Mutating a minibinder against an MD-2-related protein

The target is an MD-2-related lipid-recognition domain-containing protein from Digenea.

Target sequence: MLLPFVILTSLLSISLGQWMNPLYMDCGSKTGKVNSLEVVPCEGPSCTLHRGKNSTIKLGFQSNVFVQAGSVAVHGVIAHVPVPFSLDNSHICDFLTPSCPIQPNQLYMYTFSLLVHSSYPPIRLDIRWELRDDSGSDIACVQFPAQIHD

Starting minibinder sequence: DFEELLEEFREAAEEMRESLRELRRDGGGEAYRFFAQIYRAFLERGRELRGRFRYLPSAAARKEGQEEMKELISALREFHRFLSQ

Structure prediction before any mutation:
Amino acid sequence: MLLPFVILTSLLSISLGQWMNPLYMDCGSKTGKVNSLEVVPCEGPSCTLHRGKNSTIKLGFQSNVFVQAGSVAVHGVIAHVPVPFSLDNSHICDFLTPSCPIQPNQLYMYTFSLLVHSSYPPIRLDIRWELRDDSGSDIACVQFPAQIHD
Amino acid sequence: DFEELLEEFREAAEEMRESLRELRRDGGGEAYRFFAQIYRAFLERGRELRGRFRYLPSAAARKEGQEEMKELISALREFHRFLSQ
Repeated sequence: MLLPFVILTSLLSISLGQWMNPLYMDCGSKTGKVNSLEVVPCEGPSCTLHRGKNSTIKLGFQSNVFVQAGSVAVHGVIAHVPVPFSLDNSHICDFLTPSCPIQPNQLYMYTFSLLVHSSYPPIRLDIRWELRDDSGSDIACVQFPAQIHD
Repeated sequence: DFEELLEEFREAAEEMRESLRELRRDGGGEAYRFFAQIYRAFLERGRELRGRFRYLPSAAARKEGQEEMKELISALREFHRFLSQ
């Protein structure tokens, strides 16, 4: 019986989970810097946020200053107008690894998951996400394009 | 031309305001808070643009201001349309 040694080079098309990084810009990090941004799901330079589903942001950063608590601010930039969005919890420390307080020049990861409410309109916007130190200055500011869809 | 845009802005803002009143009467909640923030921010931007438009230093700057006002109007009308469904 001939055994076919024809190598099936069916390459490992590993469908790696869609951990796509959006194209983002630094929008004014002052007392720290952004190291990385990941948004899940995101399938390109502009992220589709699906109504009724969670979206997760992972923001890697360093601070130049000691931060005891800080705060988070989020805006949706629509037609060049920054519209504030209230988070249920704007405490950095509840979503931070390693934990607060934030030490200078140490790497941290901020991870937050948000339900995209069904009442949100299907629009294109930029999302501006700010982590602020105890004085209200931006440790990290990222702005990235997104669209809200079903 | 800018005065016509201001009239359109006022009309679009009033339409959006009516949609917000209905949304509030229906219990409000998260949807009302979300769209009220948009409305407030857009009104502030429209008034700010109105105040500085006559002082814009060039024809190019004035054209950019007109385009900005058109974008505000268009966005307000889209939100009103969405809320009216």

All structures and outcomes here are computed predictions of the interface, and none has been checked by experiment.

1. Q: What does tyrosine in place of the binder's Phe42, on helix 2, do? A: It is predicted to be deleterious. Phenylalanine lies against the target's Ile78, Ala79 and Val81. Tyrosine keeps Val81 and hydrogen-bonds to the Ile78 backbone, but gives up the other nonpolar contacts, while binder Phe79 loses target Ile123. The new bond apparently does not repay the lost packing.

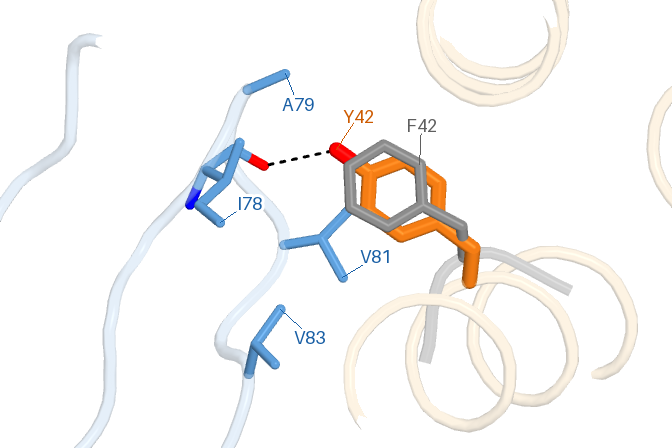
Tyrosine (orange) in place of Phe42 (gray), with target Ile78, Ala79, Val81 and Val83 (blue). Dashes in these pictures mark polar contacts in a single prediction; the text counts only contacts that most of the models share.

2. Q: How does a mutant with valine in place of Arg45 (helix 2) and histidine in place of Glu71 (helix 3) fare? A: The pair is predicted to be deleterious. Arg45 hydrogen-bonds to the backbone of target His80, and Glu71 bonds to the same residue. Valine keeps only arginine's contact with target Val81, and histidine merely grazes Ala79 and His80. Either lost bond could be responsible.

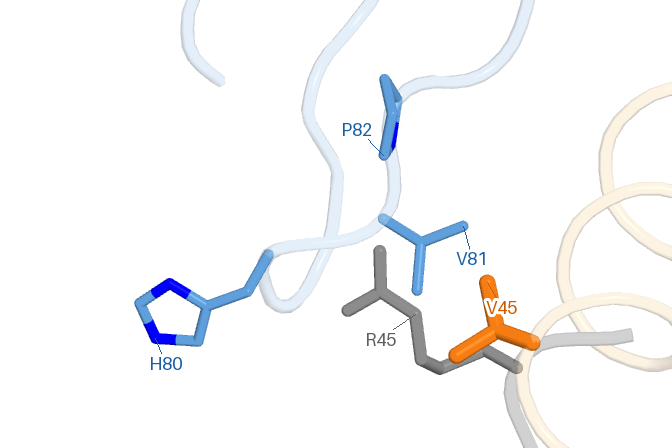
Valine in place of Arg45, with target His80, Val81 and Pro82.

3. Q: What about tyrosine in place of Phe35, on helix 2? A: The prediction is neutral. The ring still rests on target Pro121, and now also touches Ser119 and hydrogen-bonds to its backbone. A bond at this loop may only replace one made with water.

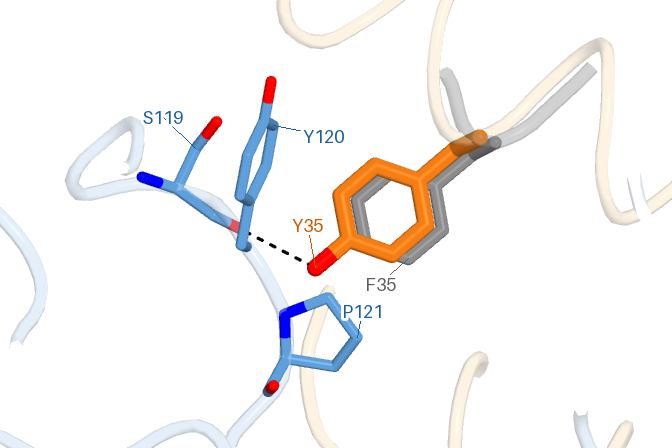
Tyrosine in place of Phe35, with target Ser119, Tyr120 and Pro121.

4. Q: Next door, what is the effect of histidine in place of Phe34? A: This mutation is predicted to be strongly deleterious. Phe34 nestles among the target's Phe85, Tyr120 and Pro121, whereas the mutant cannot be placed reliably on the target. Its contacts are therefore unknown, but a smaller, polar ring plausibly suits this hydrophobic cluster poorly.

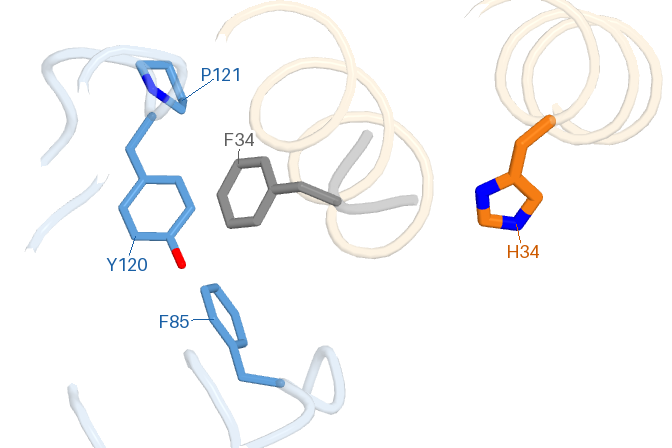
Histidine in place of Phe34, laid onto the earlier design's pose, with target Phe85, Tyr120 and Pro121.

5. Q: What happens with isoleucine in place of Arg45? A: A strongly deleterious effect is predicted. Isoleucine still touches target Val81 but cannot hydrogen-bond to the His80 backbone. Since this mutation stands alone, it suggests that arginine's polar tip matters and that nonpolar contact is no substitute.

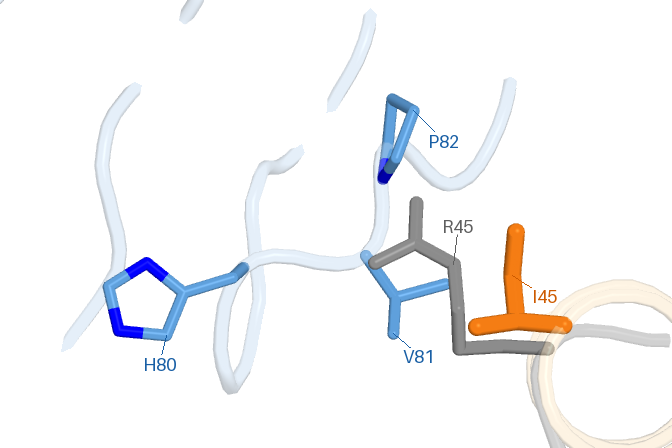
Isoleucine in place of Arg45, with target His80, Val81 and Pro82.

6. Q: How does helix 2 respond to leucine in place of Ala31 and leucine in place of Phe42? A: Together they are predicted to be strongly deleterious. Leu31 firms up a faint contact with target Ser119, but Leu42 keeps only Val81, losing Ile78 and Ala79. Binder Gln37 gains target Val83, and Glu30 leaves His117. Lost packing at position 42 would echo mutant 1, though neither leucine is tested alone.

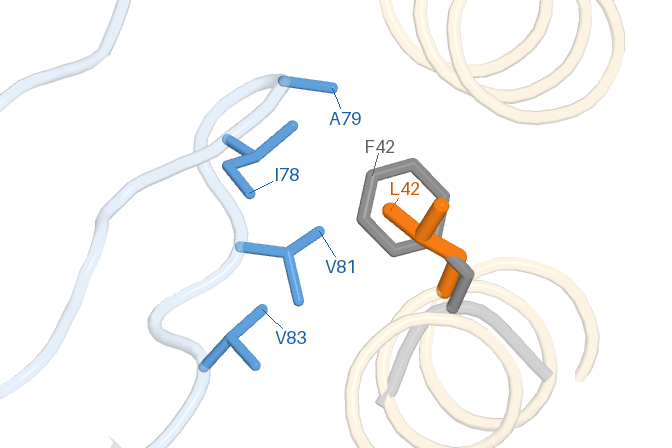
Leucine in place of Phe42, with target Ile78, Ala79, Val81 and Val83.

7. Q: What does tryptophan in place of Ala41, on helix 2, do? A: It is predicted to be strongly deleterious. Alanine's methyl group sits against Val83 on a target strand, and with tryptophan no dependable binding arrangement emerges. The large ring probably has no room where helix meets strand.

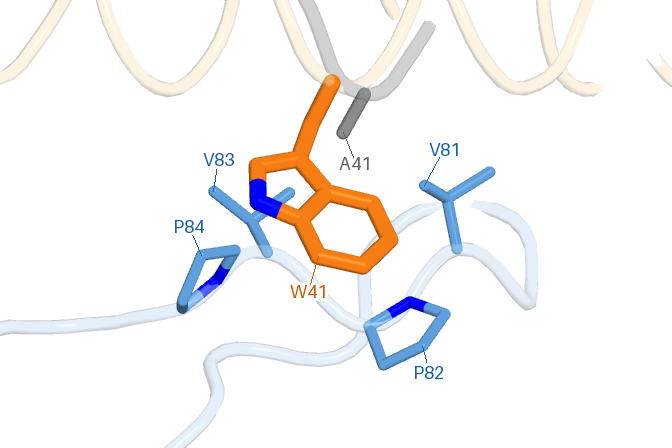
Tryptophan in place of Ala41, with target Val81, Pro82, Val83 and Pro84.

8. Q: And aspartate in place of Phe35, combined with lysine in place of Arg45? A: This mutant is predicted to be strongly deleterious. Aspartate leaves target Pro121 and only brushes Ser119. Lysine keeps the positive charge and the Val81 contact, yet misses the His80 backbone. Binder Gln37 gains target Val83, but Phe34, Phe42 and Phe79 lose Pro121, Ala79 and Ile78, respectively. The loosening is widespread and cannot be assigned to one mutation.

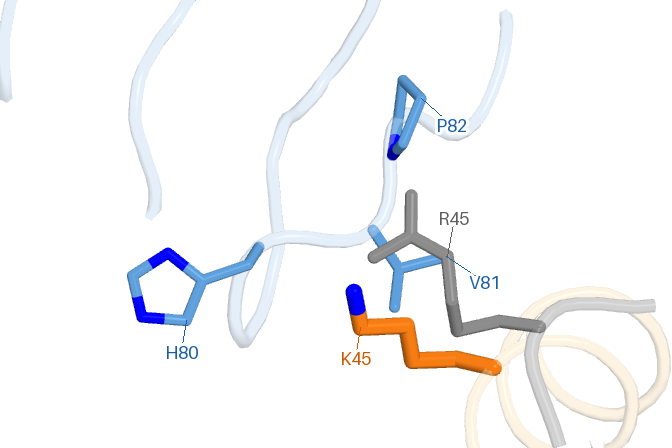
Lysine in place of Arg45, with target His80, Val81 and Pro82.

9. Q: What is the effect of serine in place of Ala41? A: It is predicted to be beneficial, and the mutant becomes the parent sequence. Serine keeps the contact with target Val83, while binder Gln37 now meets Val83 and Pro84. A small side chain may let the helix settle against this strand, though the contacts do not show why serine outdoes alanine.

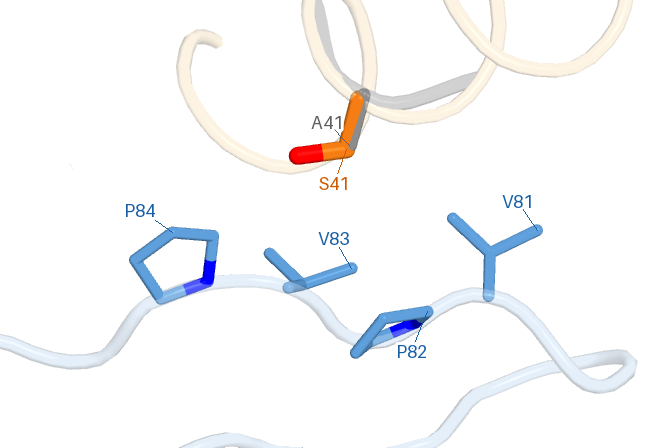
Serine in place of Ala41, with target Val81, Pro82, Val83 and Pro84.

10. Q: With Ser41 present, how does tyrosine in place of Phe35 fare? A: Again it is predicted to be neutral. Tyrosine stays on target Pro121 and bonds to the Ser119 backbone, while binder Glu71 loses its bond to His80. Gain and loss may cancel, although the same mutation brought no advantage in mutant 3 either.

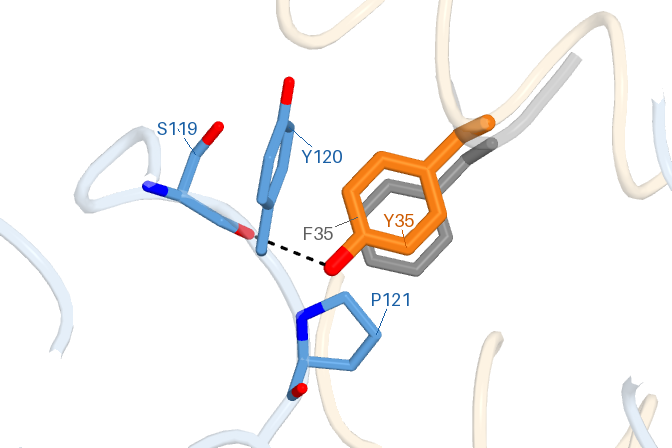
Tyrosine in place of Phe35, with target Ser119, Tyr120 and Pro121.

11. Q: What follows from tryptophan in place of Glu30 and phenylalanine in place of Ile38, both on helix 2? A: The combination is predicted to be neutral. In the parent sequence, Glu30 touches target His117 and hydrogen-bonds to Tyr120. Tryptophan trades that bond for broad contact with Phe85, His117, Ser119 and Tyr120. Phe38 keeps target Val83 but loses Ile78, and binder Phe42 picks up Val83. The added bulk seems to redistribute the packing without improving it.

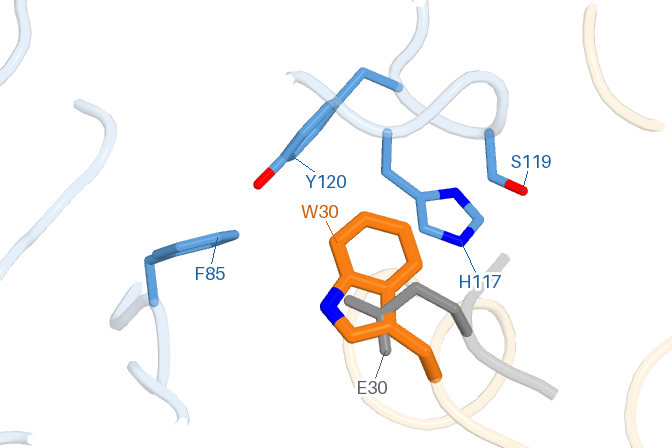
Tryptophan in place of Glu30, with target Phe85, His117, Ser119 and Tyr120.

12. Q: What about tyrosine in place of Phe35 along with tyrosine in place of Phe79, on helix 3? A: A deleterious result is predicted. Tyr35 behaves as before, while Tyr79 keeps target Pro121 and Ile123 but loses Ile78. The binder also loses Glu30's bond to Tyr120, Ile38's contact with Val83 and Phe42's with Ala79. Tyr35 alone is neutral in this parent sequence, so the likelier cause is Tyr79, whose hydroxyl may sit badly among nonpolar neighbours.

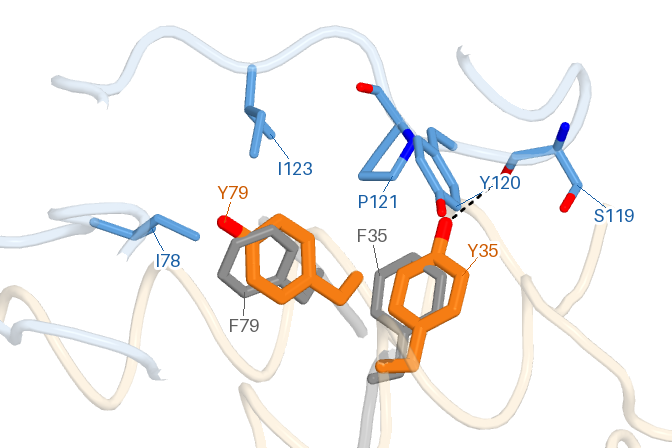
Tyrosine in place of Phe79 and of Phe35, with target Ile78, Ser119, Tyr120, Pro121 and Ile123.

13. Q: What does histidine in place of Glu68, on helix 3, do? A: The mutation is predicted to be neutral. Glutamate has no consistent partner on the target, whereas histidine lies against His80. That extra touch on a loop appears too little to matter by itself.

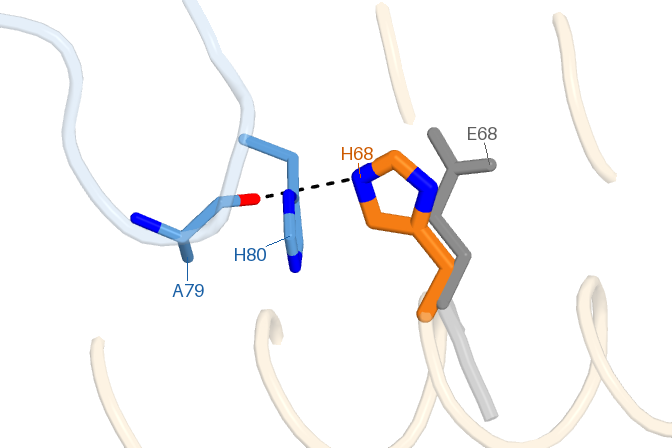
Histidine in place of Glu68, with target Ala79 and His80.

14. Q: How does glutamate in place of Arg45 fare with phenylalanine in place of Glu71? A: This pairing is predicted to be strongly deleterious. Glu45 still touches target Val81, Phe71 only skims Ala79, and neither bonds to His80. A carboxylate cannot donate a hydrogen bond as arginine does, and phenylalanine has no polar group. As in mutant 2, the separate effects are unresolved.

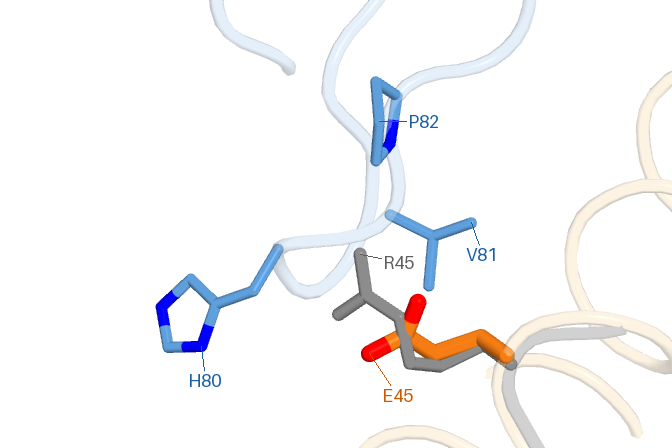
Glutamate in place of Arg45, with target His80, Val81 and Pro82.

15. Q: What happens with glutamine in place of Phe35? A: It is predicted to be neutral. The ring's contact with target Pro121 gives way to glancing contact with Ser119 and Pro121, and binder Phe82 picks up Tyr120. Position 35 seems to contribute little, since both tyrosine and glutamine are tolerated.

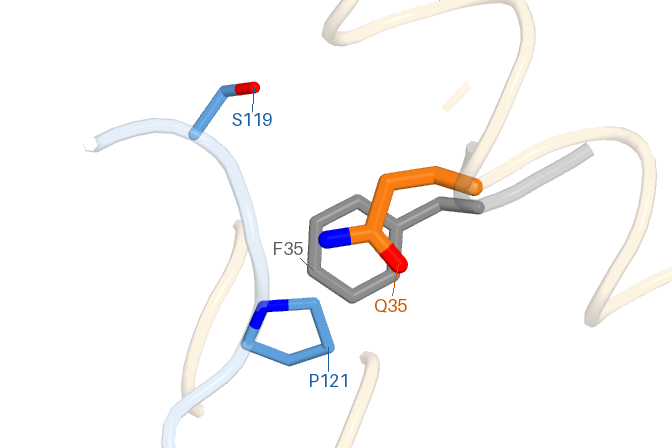
Glutamine in place of Phe35, with target Ser119 and Pro121.

16. Q: What comes of asparagine in place of Gln37, on helix 2, together with histidine in place of Glu68? A: The pair is predicted to be beneficial, and both mutations join Ser41 in the parent sequence. Gln37 leans on target Val83 and Pro84, whereas the shorter asparagine hydrogen-bonds to the Pro84 backbone. His68, replacing a glutamate with no lasting contact, touches target His80 and now also bonds to the Ala79 backbone. His68 alone is neutral, so Asn37 seems needed, but the gain may depend on both.

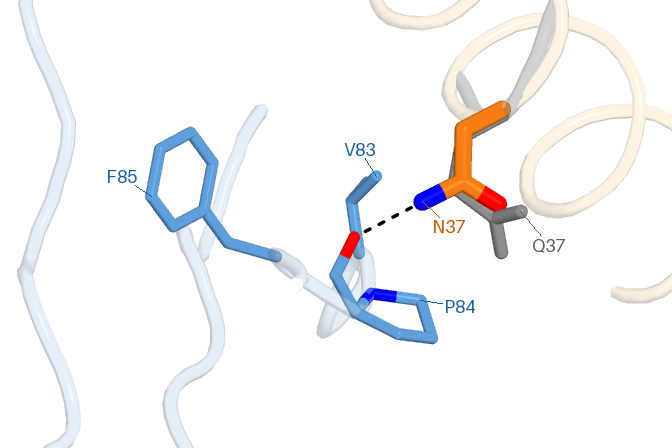
Asparagine in place of Gln37, with target Val83, Pro84 and Phe85.

17. Q: What is the effect of lysine in place of Arg45 plus serine in place of Phe79? A: The prediction is strongly deleterious. Lysine again keeps target Val81 without bonding to His80, and binder Glu71 loses its His80 bond too. Serine abandons the target's Ile78, Pro121 and Ile123, although binder Phe82 reaches Ile123. Both polar anchoring and hydrophobic packing suffer, and either could explain the result.

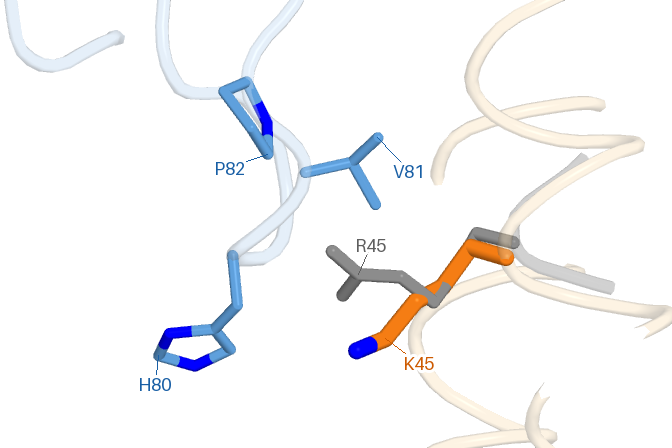
Lysine in place of Arg45, with target His80, Val81 and Pro82.

18. Q: How about threonine in place of Gly29, in the loop before helix 2, with tyrosine in place of Phe35? A: The mutant is predicted to be strongly deleterious. In the parent sequence, Gly29 makes no regular target contact and Phe35 rests on Pro121. The mutant's position on the target is too uncertain to read. Tyr35 is neutral in earlier backgrounds, which casts suspicion on threonine: the loop may need backbone angles that glycine adopts more easily.

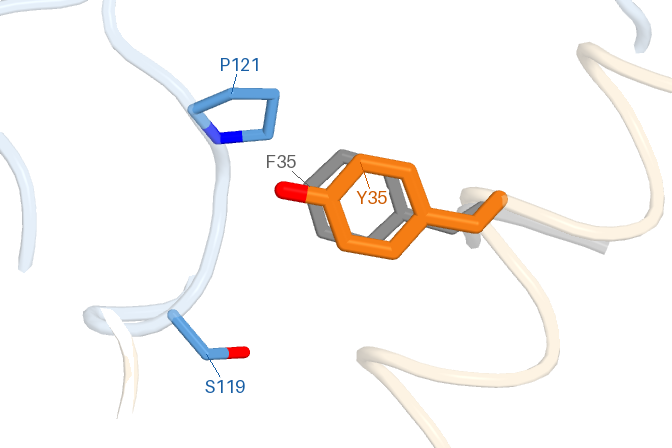
Tyrosine in place of Phe35, with target Ser119 and Pro121.

19. Q: What does lysine in place of Glu30 do? A: It is predicted to be deleterious. Glutamate touches the target's His117 and Tyr120 and hydrogen-bonds to the latter, while lysine keeps only His117. Losing Tyr120 altogether may be the cost, since tryptophan in mutant 11 lacks the bond but keeps the contact, and that double mutant is neutral.

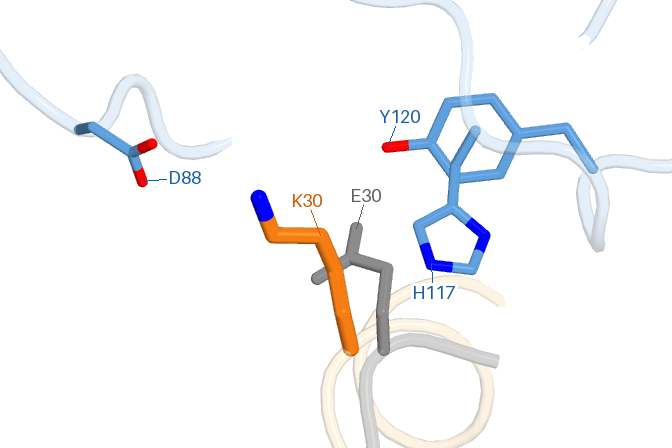
Lysine in place of Glu30, with target Asp88, His117 and Tyr120.

The best design overall is mutant 16, with asparagine in place of Gln37, serine in place of Ala41 and histidine in place of Glu68. It is predicted to be a large improvement on the start, and its interface is modelled with confidence.

Final minibinder sequence: DFEELLEEFREAAEEMRESLRELRRDGGGEAYRFFANIYRSFLERGRELRGRFRYLPSAAARKEGQEHMKELISALREFHRFLSQ

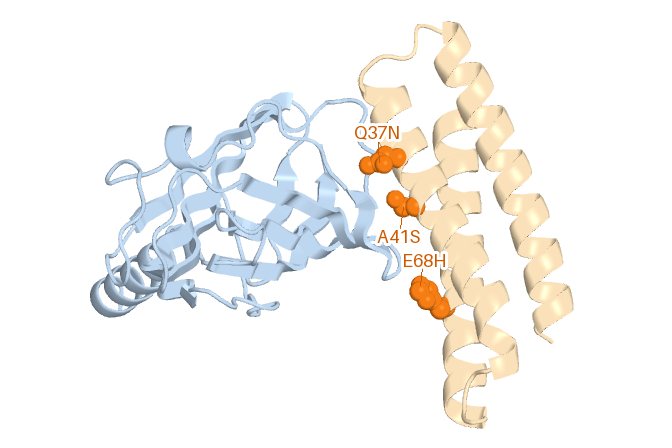
The final complex, with the target in pale blue, the binder in pale orange and the side chains that differ from the start as orange spheres.

For this target, the predictions favor a hydrophobic centre on binder helices 2 and 3. Phe34 meets the target's Phe85, Tyr120 and Pro121, Phe42 covers Ile78, Ala79 and Val81, and Phe79 bridges Ile78, Pro121 and Ile123. Ile38 and Phe82 complete the patch, though neither is tested alone. Position 41 favors a small side chain beside target Val83, preferably serine, while position 35 is comparatively permissive.

Around that centre, the predictions favor polar groups that reach the target's backbone: Arg45 to His80, and the combination of Asn37 to Pro84 with His68 to Ala79. Glu71 and Glu30 add bonds to target His80 and Tyr120. They disfavor replacing Arg45, putting polar or smaller side chains at positions 34, 42 and 79, placing tryptophan at 41 or lysine at 30, and probably giving up Gly29, although several of these warnings rest on double mutants.